# Design review: a minibinder against a DUF4180 domain-containing protein

The target, from a DUF4180 domain-containing protein of Actinomycetes: MSVFVNSQALRSVQDAIDLIGDASYWHQASWVAVRVEDLPAEFFVLSSGVAGEIVQKFAQYGMGLAVVGDVSSYEVSSTPFRDWVRESNRGWQLWFVADVEALEQKRRETGR

The starting binder, 78 residues long: SNKTKEQRREAFKRGQRFDPEMYQQVVKAIGAVRELKEAGASEEEIEAAIEELRQALREAGRSEEEIEEAASIVRENA

Backbone model:
Amino acid sequence: MSVFVNSQALRSVQDAIDLIGDASYWHQASWVAVRVEDLPAEFFVLSSGVAGEIVQKFAQYGMGLAVVGDVSSYEVSSTPFRDWVRESNRGWQLWFVADVEALEQKRRETGR
Amino acid sequence: SNKTKEQRREAFKRGQRFDPEMYQQVVKAIGAVRELKEAGASEEEIEAAIEELRQALREAGRSEEEIEEAASIVRENA
Repeated sequence: MSVFVNSQALRSVQDAIDLIGDASYWHQASWVAVRVEDLPAEFFVLSSGVAGEIVQKFAQYGMGLAVVGDVSSYEVSSTPFRDWVRESNRGWQLWFVADVEALEQKRRETGR
Repeated sequence: SNKTKEQRREAFKRGQRFDPEMYQQVVKAIGAVRELKEAGASEEEIEAAIEELRQALREAGRSEEEIEEAASIVRENA
């Protein structure tokens, strides 16, 4: 199974659901890479619930989500967010990686 | 073998009730049937691939209703 690299803005949970369908049914991917700038700002505010809802949709369909890009400003400003990034990267549902090359390397290392 | 985005979205909605394992079995079957069509496989070969999906879902304990829905999705998206 491959990686689908998203290039469209995700403004809502419905956009994420549509992306999952396109990535899986059409592109035969098991991972979707989404750039930091393509996610809604509320994704990076844990108390909004947006990240949890989106990640749950990916998990519901057996898909991994990779957030690609630099999240260091969010990590510096929020210890809960920094902890969440660290714990997410230890799992298999949500990864924060610098770029698609790093995503592919992590997939090889983990067998995912 | 390409369907419109709207047709694929509709098939995705029908599959939303599948659990993650069954969902991925359907996705794999779509890919397998597309490869057969690209290789010029007969209708009999295509139906045999769909029957393989049905048998796998039966062995996993899925209902006949779910199995037929999965087969329908594969036909519409492959």

The site is mostly helical. One stretch of the target presents I17, D18, I20, G21, S24, Y25 and W26, and a second presents Q60 and Y61. From helix 1, the binder's F12 lies across target I17, I20, G21, Y25 and Y61, while its R8 rests against target W26 and its R9 pairs with target D18. Binder helix 2 runs from target Q60 and Y61 to Y25 and W26, and I73 of binder helix 4 also reaches Y25.

All structures and all effects of sequence changes here are computed predictions, not measurements. Each design is made from the current lead and compared with it, beginning with the starting binder. Replacements are always in the binder.

Design 1. Y23F removes the hydroxyl from a helix 2 tyrosine that hydrogen-bonds to target S24 and sits against S24, Y25 and Y61. The replacement is expected to hurt. The variant has no reliable placement on the target, but phenylalanine cannot make that hydrogen bond, which may matter in the starting interface.

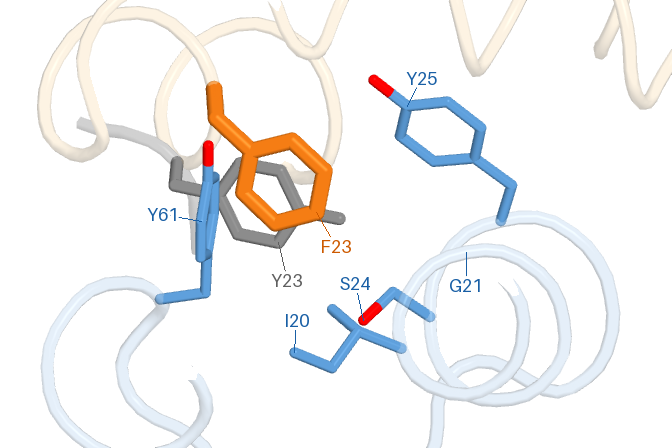
Y23F, with the old side chain in gray, the new one in orange, and target I20, G21, S24, Y25 and Y61 in blue. In every panel, a dashed line is a polar contact in that particular model; some don't hold up in repeat predictions, and the text doesn't count them.

Design 2. P20L puts leucine in place of a proline that touches target Q60 from early in helix 2. The result is a large predicted loss, and the leucine's contacts are uncertain. Proline restricts the backbone and often suits the first turn of a helix, so the starting binder may rely on it to hold this corner in shape.

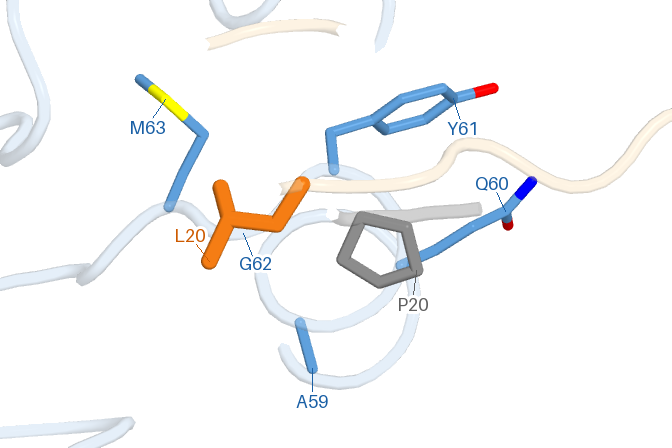
P20L, overlaid on the current lead's pose, beside target Q60, Y61 and G62.

Design 3. I30Q exchanges a helix 2 isoleucine resting on target Y25 for a polar amide. This is expected to hurt badly. No dependable complex emerges, but a likely reason is that glutamine covers the tyrosine ring less well than a branched hydrocarbon and costs more to withdraw from water.

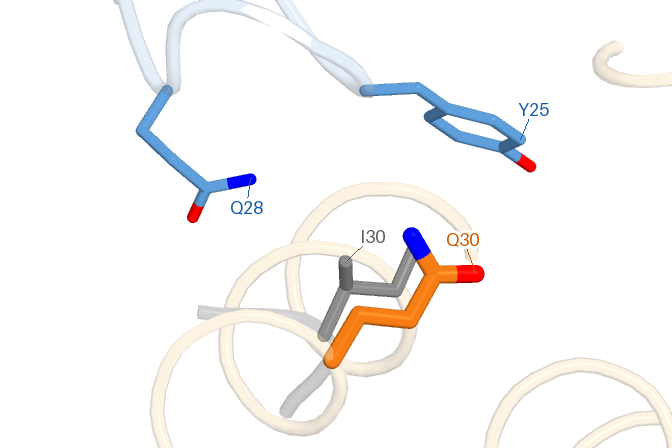
I30Q, superimposed on the current lead's pose, with target Y25 and Q28.

Design 4. P20E swaps the proline beside target Q60 for a flexible, negatively charged residue. The predicted loss is large, and the binder's position is left unresolved. As with leucine, the starting interface may not hold well enough to do without proline's rigidity.

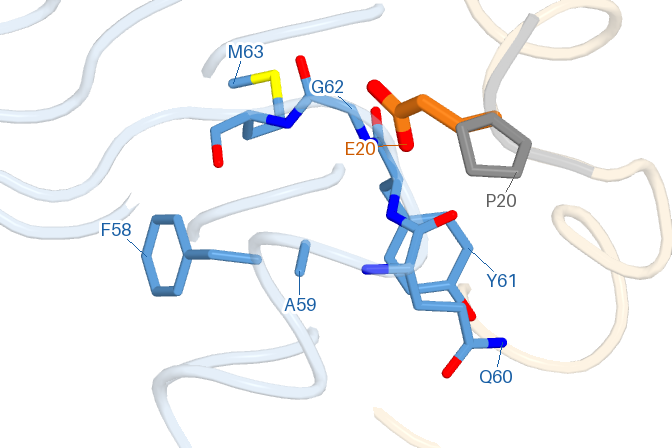
P20E, laid onto the current lead's pose, near target residues F58 through M63.

Design 5. Q24M replaces the helix 2 glutamine that hydrogen-bonds to the backbone of target Y61. A large predicted loss follows, with no trustworthy view of the new contacts. Methionine has similar reach but lacks the amide, so the missing hydrogen bond is a plausible cause.

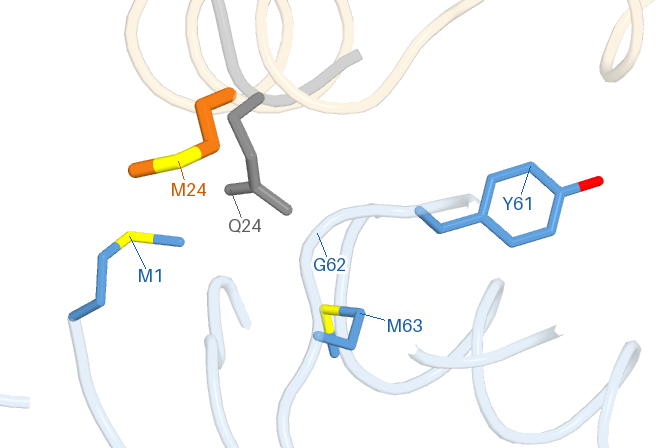
Q24M, overlaid on the current lead's pose, with target M1, Y61, G62 and M63.

Design 6. Q16N/P20T shortens a loop glutamine that touches and hydrogen-bonds to target Y61, and puts threonine in place of the proline next to target Q60. Together they are expected to hurt considerably. The modelled arrangement is unreliable. Asparagine may fall short of Y61, or threonine may loosen the start of helix 2, and the two effects cannot be separated.

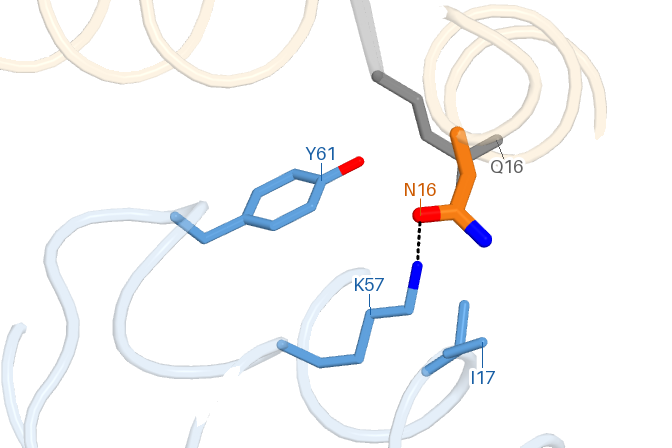
Q16N with target I17, K57 and Y61.

Design 7. N2H/Y23M changes a loop asparagine with no lasting target contact, along with the tyrosine that meets target S24, Y25 and Y61. The pair gives a large predicted loss and no settled binding mode. Removing both ring and hydroxyl at position 23 is the more obvious suspect, although N2H is not tested alone.

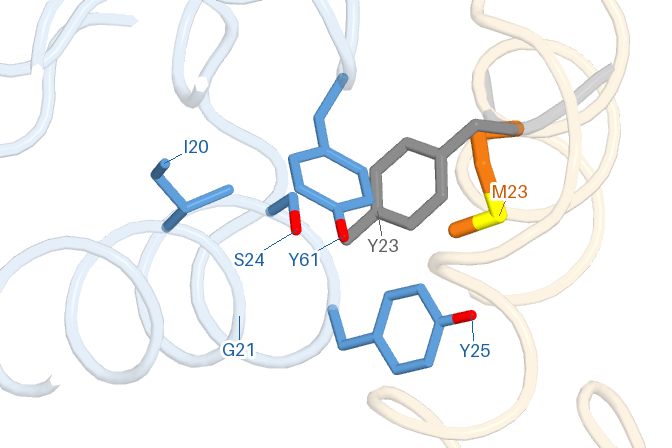
Y23M, superimposed on the current lead's pose, among target S24, Y25 and Y61.

Design 8. R9K/Y23Q turns the arginine salt-bridged to target D18 into lysine, and the tyrosine bonded to target S24 into glutamine. The combination is expected to hurt, and its contacts cannot be read with confidence. Positive charge and hydrogen-bonding ability both survive, so the cost may lie in lysine's shorter reach, the missing aromatic ring, or both.

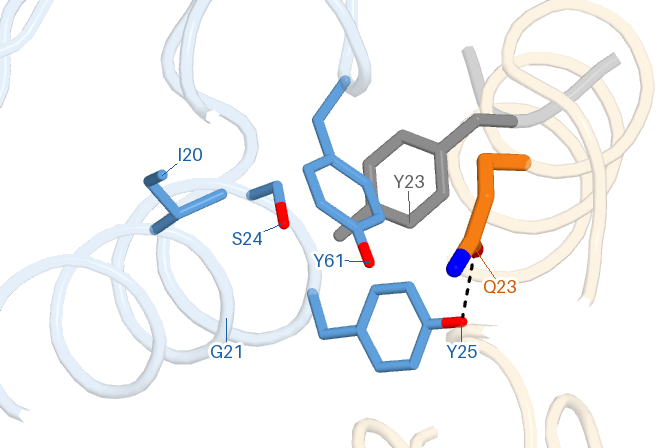
Y23Q with target I20, G21, S24, Y25 and Y61.

Design 9. R17E reverses the charge of a binder loop residue that makes no consistent contact with the target. It brings a large predicted loss and an ill-defined complex. The contacts do not explain this, though an effect on loop shape or longer-range electrostatics is possible.

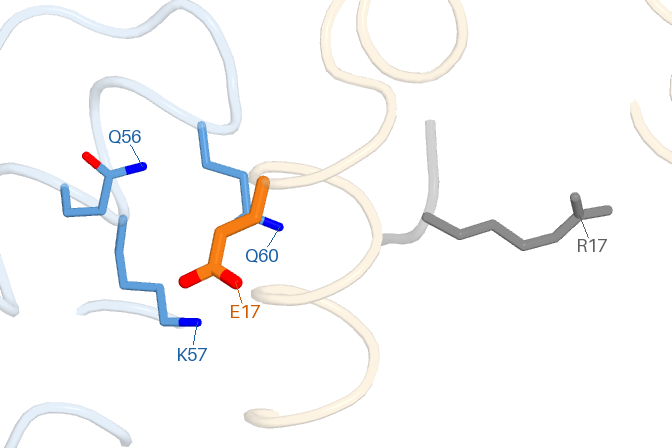
R17E, laid onto the current lead's pose, with target Q56, K57 and Q60.

Design 10. G15I adds a branched side chain in helix 1, where glycine only grazes target Y25. The outcome is a predicted loss. The new geometry is uncertain, but there may be too little room for isoleucine among the binder residues already gathered around Y25.

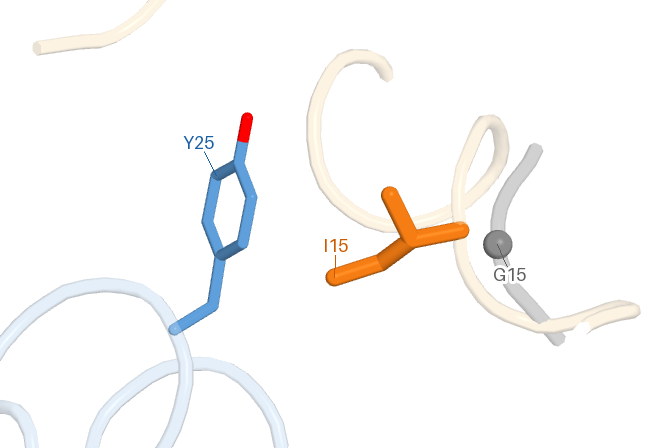
G15I beside target Y25.

Design 11. V27I adds one carbon to a helix 2 valine seated against target S24 and Y25. The change is expected to hurt, and the variant cannot be placed with confidence. Since the chemistry hardly changes, the result suggests a snug fit that favors the smaller side chain.

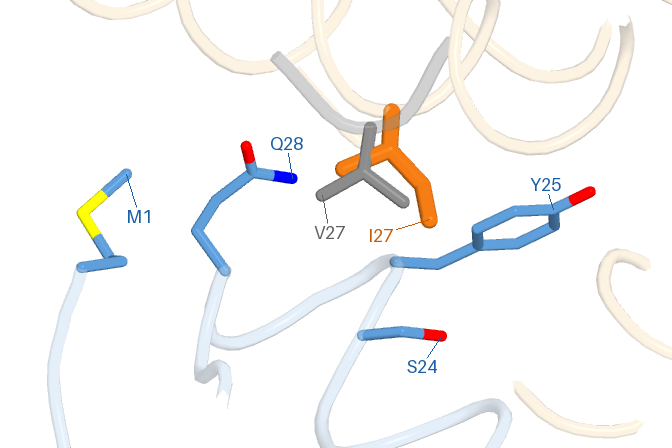
V27I with target M1, S24, Y25 and Q28.

Design 12. Q24H puts an imidazole ring in place of the amide that bonds to the backbone of target Y61. This is a predicted loss, with no dependable new contacts. Histidine can form hydrogen bonds, but it is shorter and less flexible than glutamine and may not reach the backbone at a suitable angle.

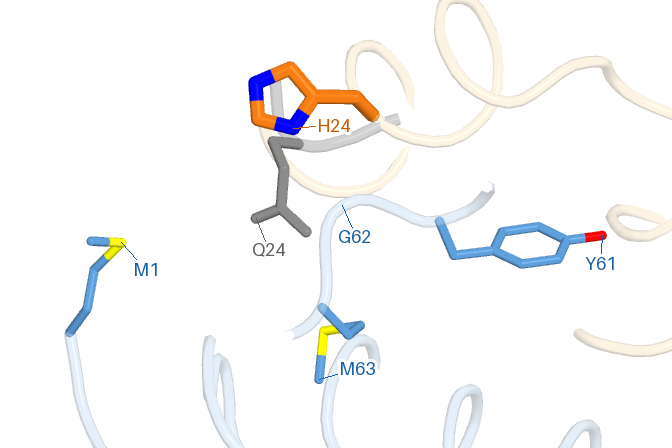
Q24H near target M1, Y61, G62 and M63.

Design 13. A11I/Y23F enlarges a helix 1 alanine touching target Y25 and removes the hydroxyl that bonds to target S24. The pair is expected to help and becomes the current lead. Binder I11 reaches target W26 as well as Y25, and F23 keeps the ring contacts with S24, Y25 and Y61. The hydrogen bond to S24 is gone, as is the one from binder Q16 to Y61. Only A11I separates this from design 1, so added hydrophobic contact at position 11 probably outweighs those losses. Both replacements carry forward.

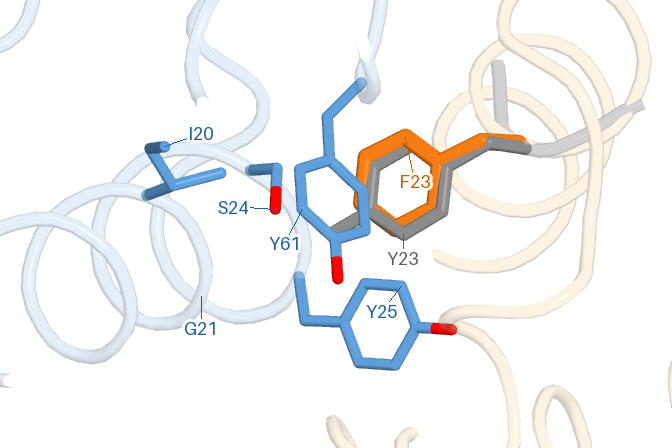
Y23F in the A11I/Y23F design, with target I20, G21, S24, Y25 and Y61.

Design 14. R9F/Q16D replaces the arginine paired with target D18 by an aromatic residue, and the glutamine lying against target Y61 by a short acid. The predicted loss is large, and no reliable complex results. Phenylalanine cannot keep the salt bridge, and aspartate may suit the tyrosine surface poorly. Either could be responsible.

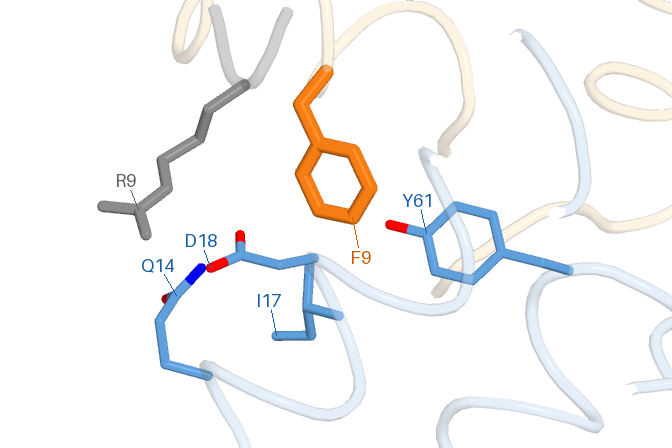
R9F, overlaid on the current lead's pose, with target Q14, I17, D18 and Y61.

Design 15. N77A trims a helix 4 asparagine that, in the current lead, rests against target W26. It gives a large predicted gain and joins A11I/Y23F in the current lead. Alanine touches the same tryptophan, so no new partner accounts for the effect. A methyl group may suit the indole ring better than a polar amide does, and alanine's preference for helices may steady the end of helix 4.

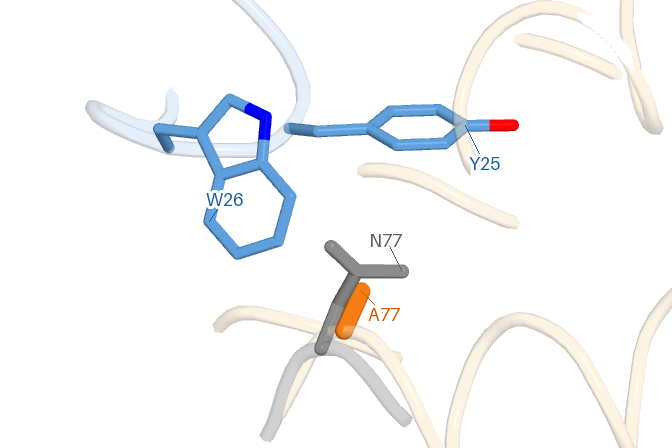
N77A beside target Y25 and W26.

Design 16. R34L substitutes leucine for a helix 2 arginine that now hydrogen-bonds to target Q28 and the backbone of Y25. This is expected to hurt. Leucine makes neither bond and only brushes Q28, and the salt bridge between binder R8 and target D22 also disappears. This edge of the site appears to need a long hydrogen-bond donor, which may help to position nearby contacts too.

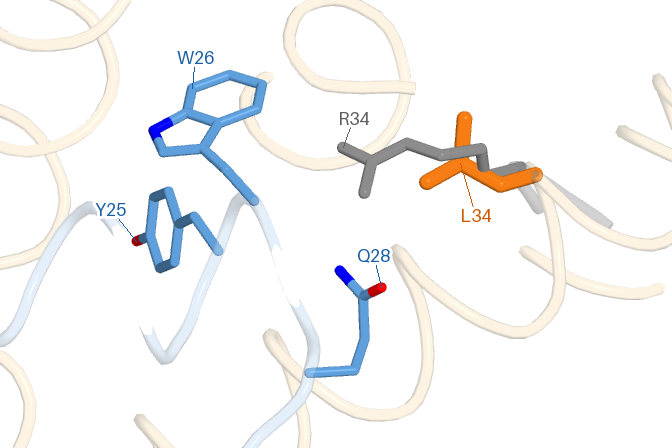
R34L with target Y25, W26 and Q28.

Design 17. I11E/P20M puts an acid where isoleucine covers target Y25 and W26, and methionine where proline now only skims target A59, Q60, Y61 and G62. The design is expected to hurt severely, and its placement is uncertain. A charge pressed against two aromatic rings is a plausible cause, but the share due to P20M is unknown.

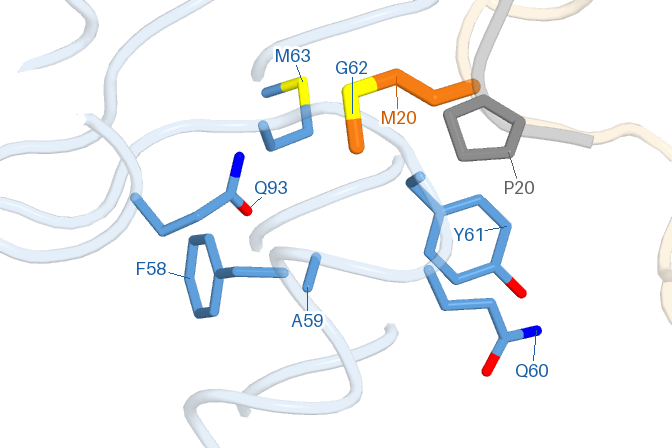
P20M, superimposed on the current lead's pose, near target F58 through M63 and Q93.

Design 18. P20E, the replacement from design 4, is now made alongside the retained A11I/Y23F/N77A, where proline has only glancing contact with target A59 through G62. Here it is a predicted gain and becomes the current lead. Binder E20 lies against target Y61 and G62. The backbone hydrogen bond of binder Q16 moves from target Q60 to Y61, binder R9 settles against D18, and binder F23 reaches M63, while binder F12 loses touch with target I20. The reversal suggests that an interface better anchored elsewhere can trade proline's rigidity for a longer side chain and a small shift in seating.

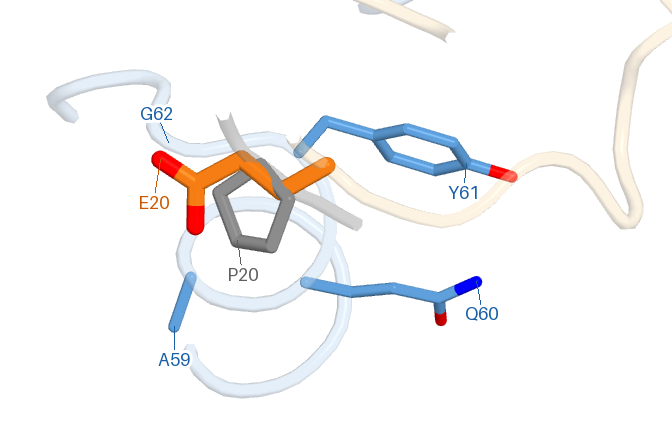
P20E with target A59, Q60, Y61 and G62.

The best design overall is design 18, which carries A11I/P20E/Y23F/N77A. It shows a large predicted gain over the starting binder, and its interface is modelled with confidence.

Its sequence: SNKTKEQRREIFKRGQRFDEEMFQQVVKAIGAVRELKEAGASEEEIEAAIEELRQALREAGRSEEEIEEAASIVREAA

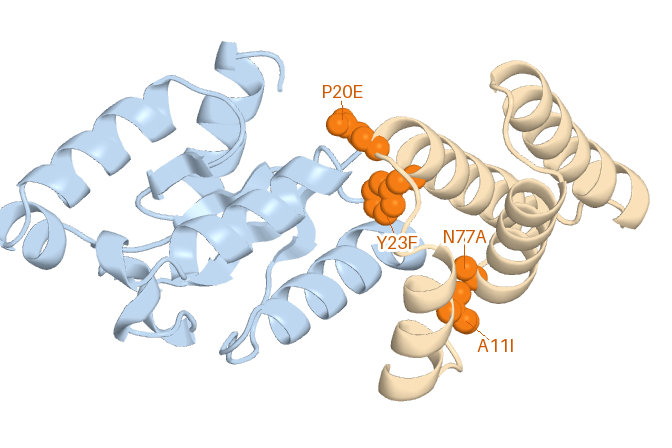
The whole final complex, with the target in pale blue, the binder in pale orange, and the side chains that differ from the start as orange spheres.

The predictions favor a binder that covers target Y25 and W26 with closely fitted nonpolar side chains. Binder I11, F12, F23, V26, V27, I30 and I73 surround Y25, while K3, R8, I11 and A77 meet W26. Isoleucine is favored at position 11, where it spans both rings, and alanine at 77. Size matters as well as hydrophobicity, since glycine at 15 and valine at 27 both fare better than isoleucine. An aromatic ring appears to suit position 23, and the best design does without its hydroxyl, although tyrosine is never tried together with I11. F12 is central in the modelled interface but is never varied.

Around that core, the predictions favor long polar side chains: binder R8 and R9 for target D22 and D18, Q24 for the backbone of target Y61, and R34 for the backbone of target Y25. They argue against nonpolar replacements at 24 or 34, histidine at 24, a polar residue at 30 and charge reversal at 17. Paired replacements also cast doubt on an acid at 11 and on changes at 9 and 16. Position 20 depends on its surroundings, with proline favored in the starting binder and glutamate once A11I/Y23F/N77A is present, so a replacement rejected in one background can be worth trying again in another.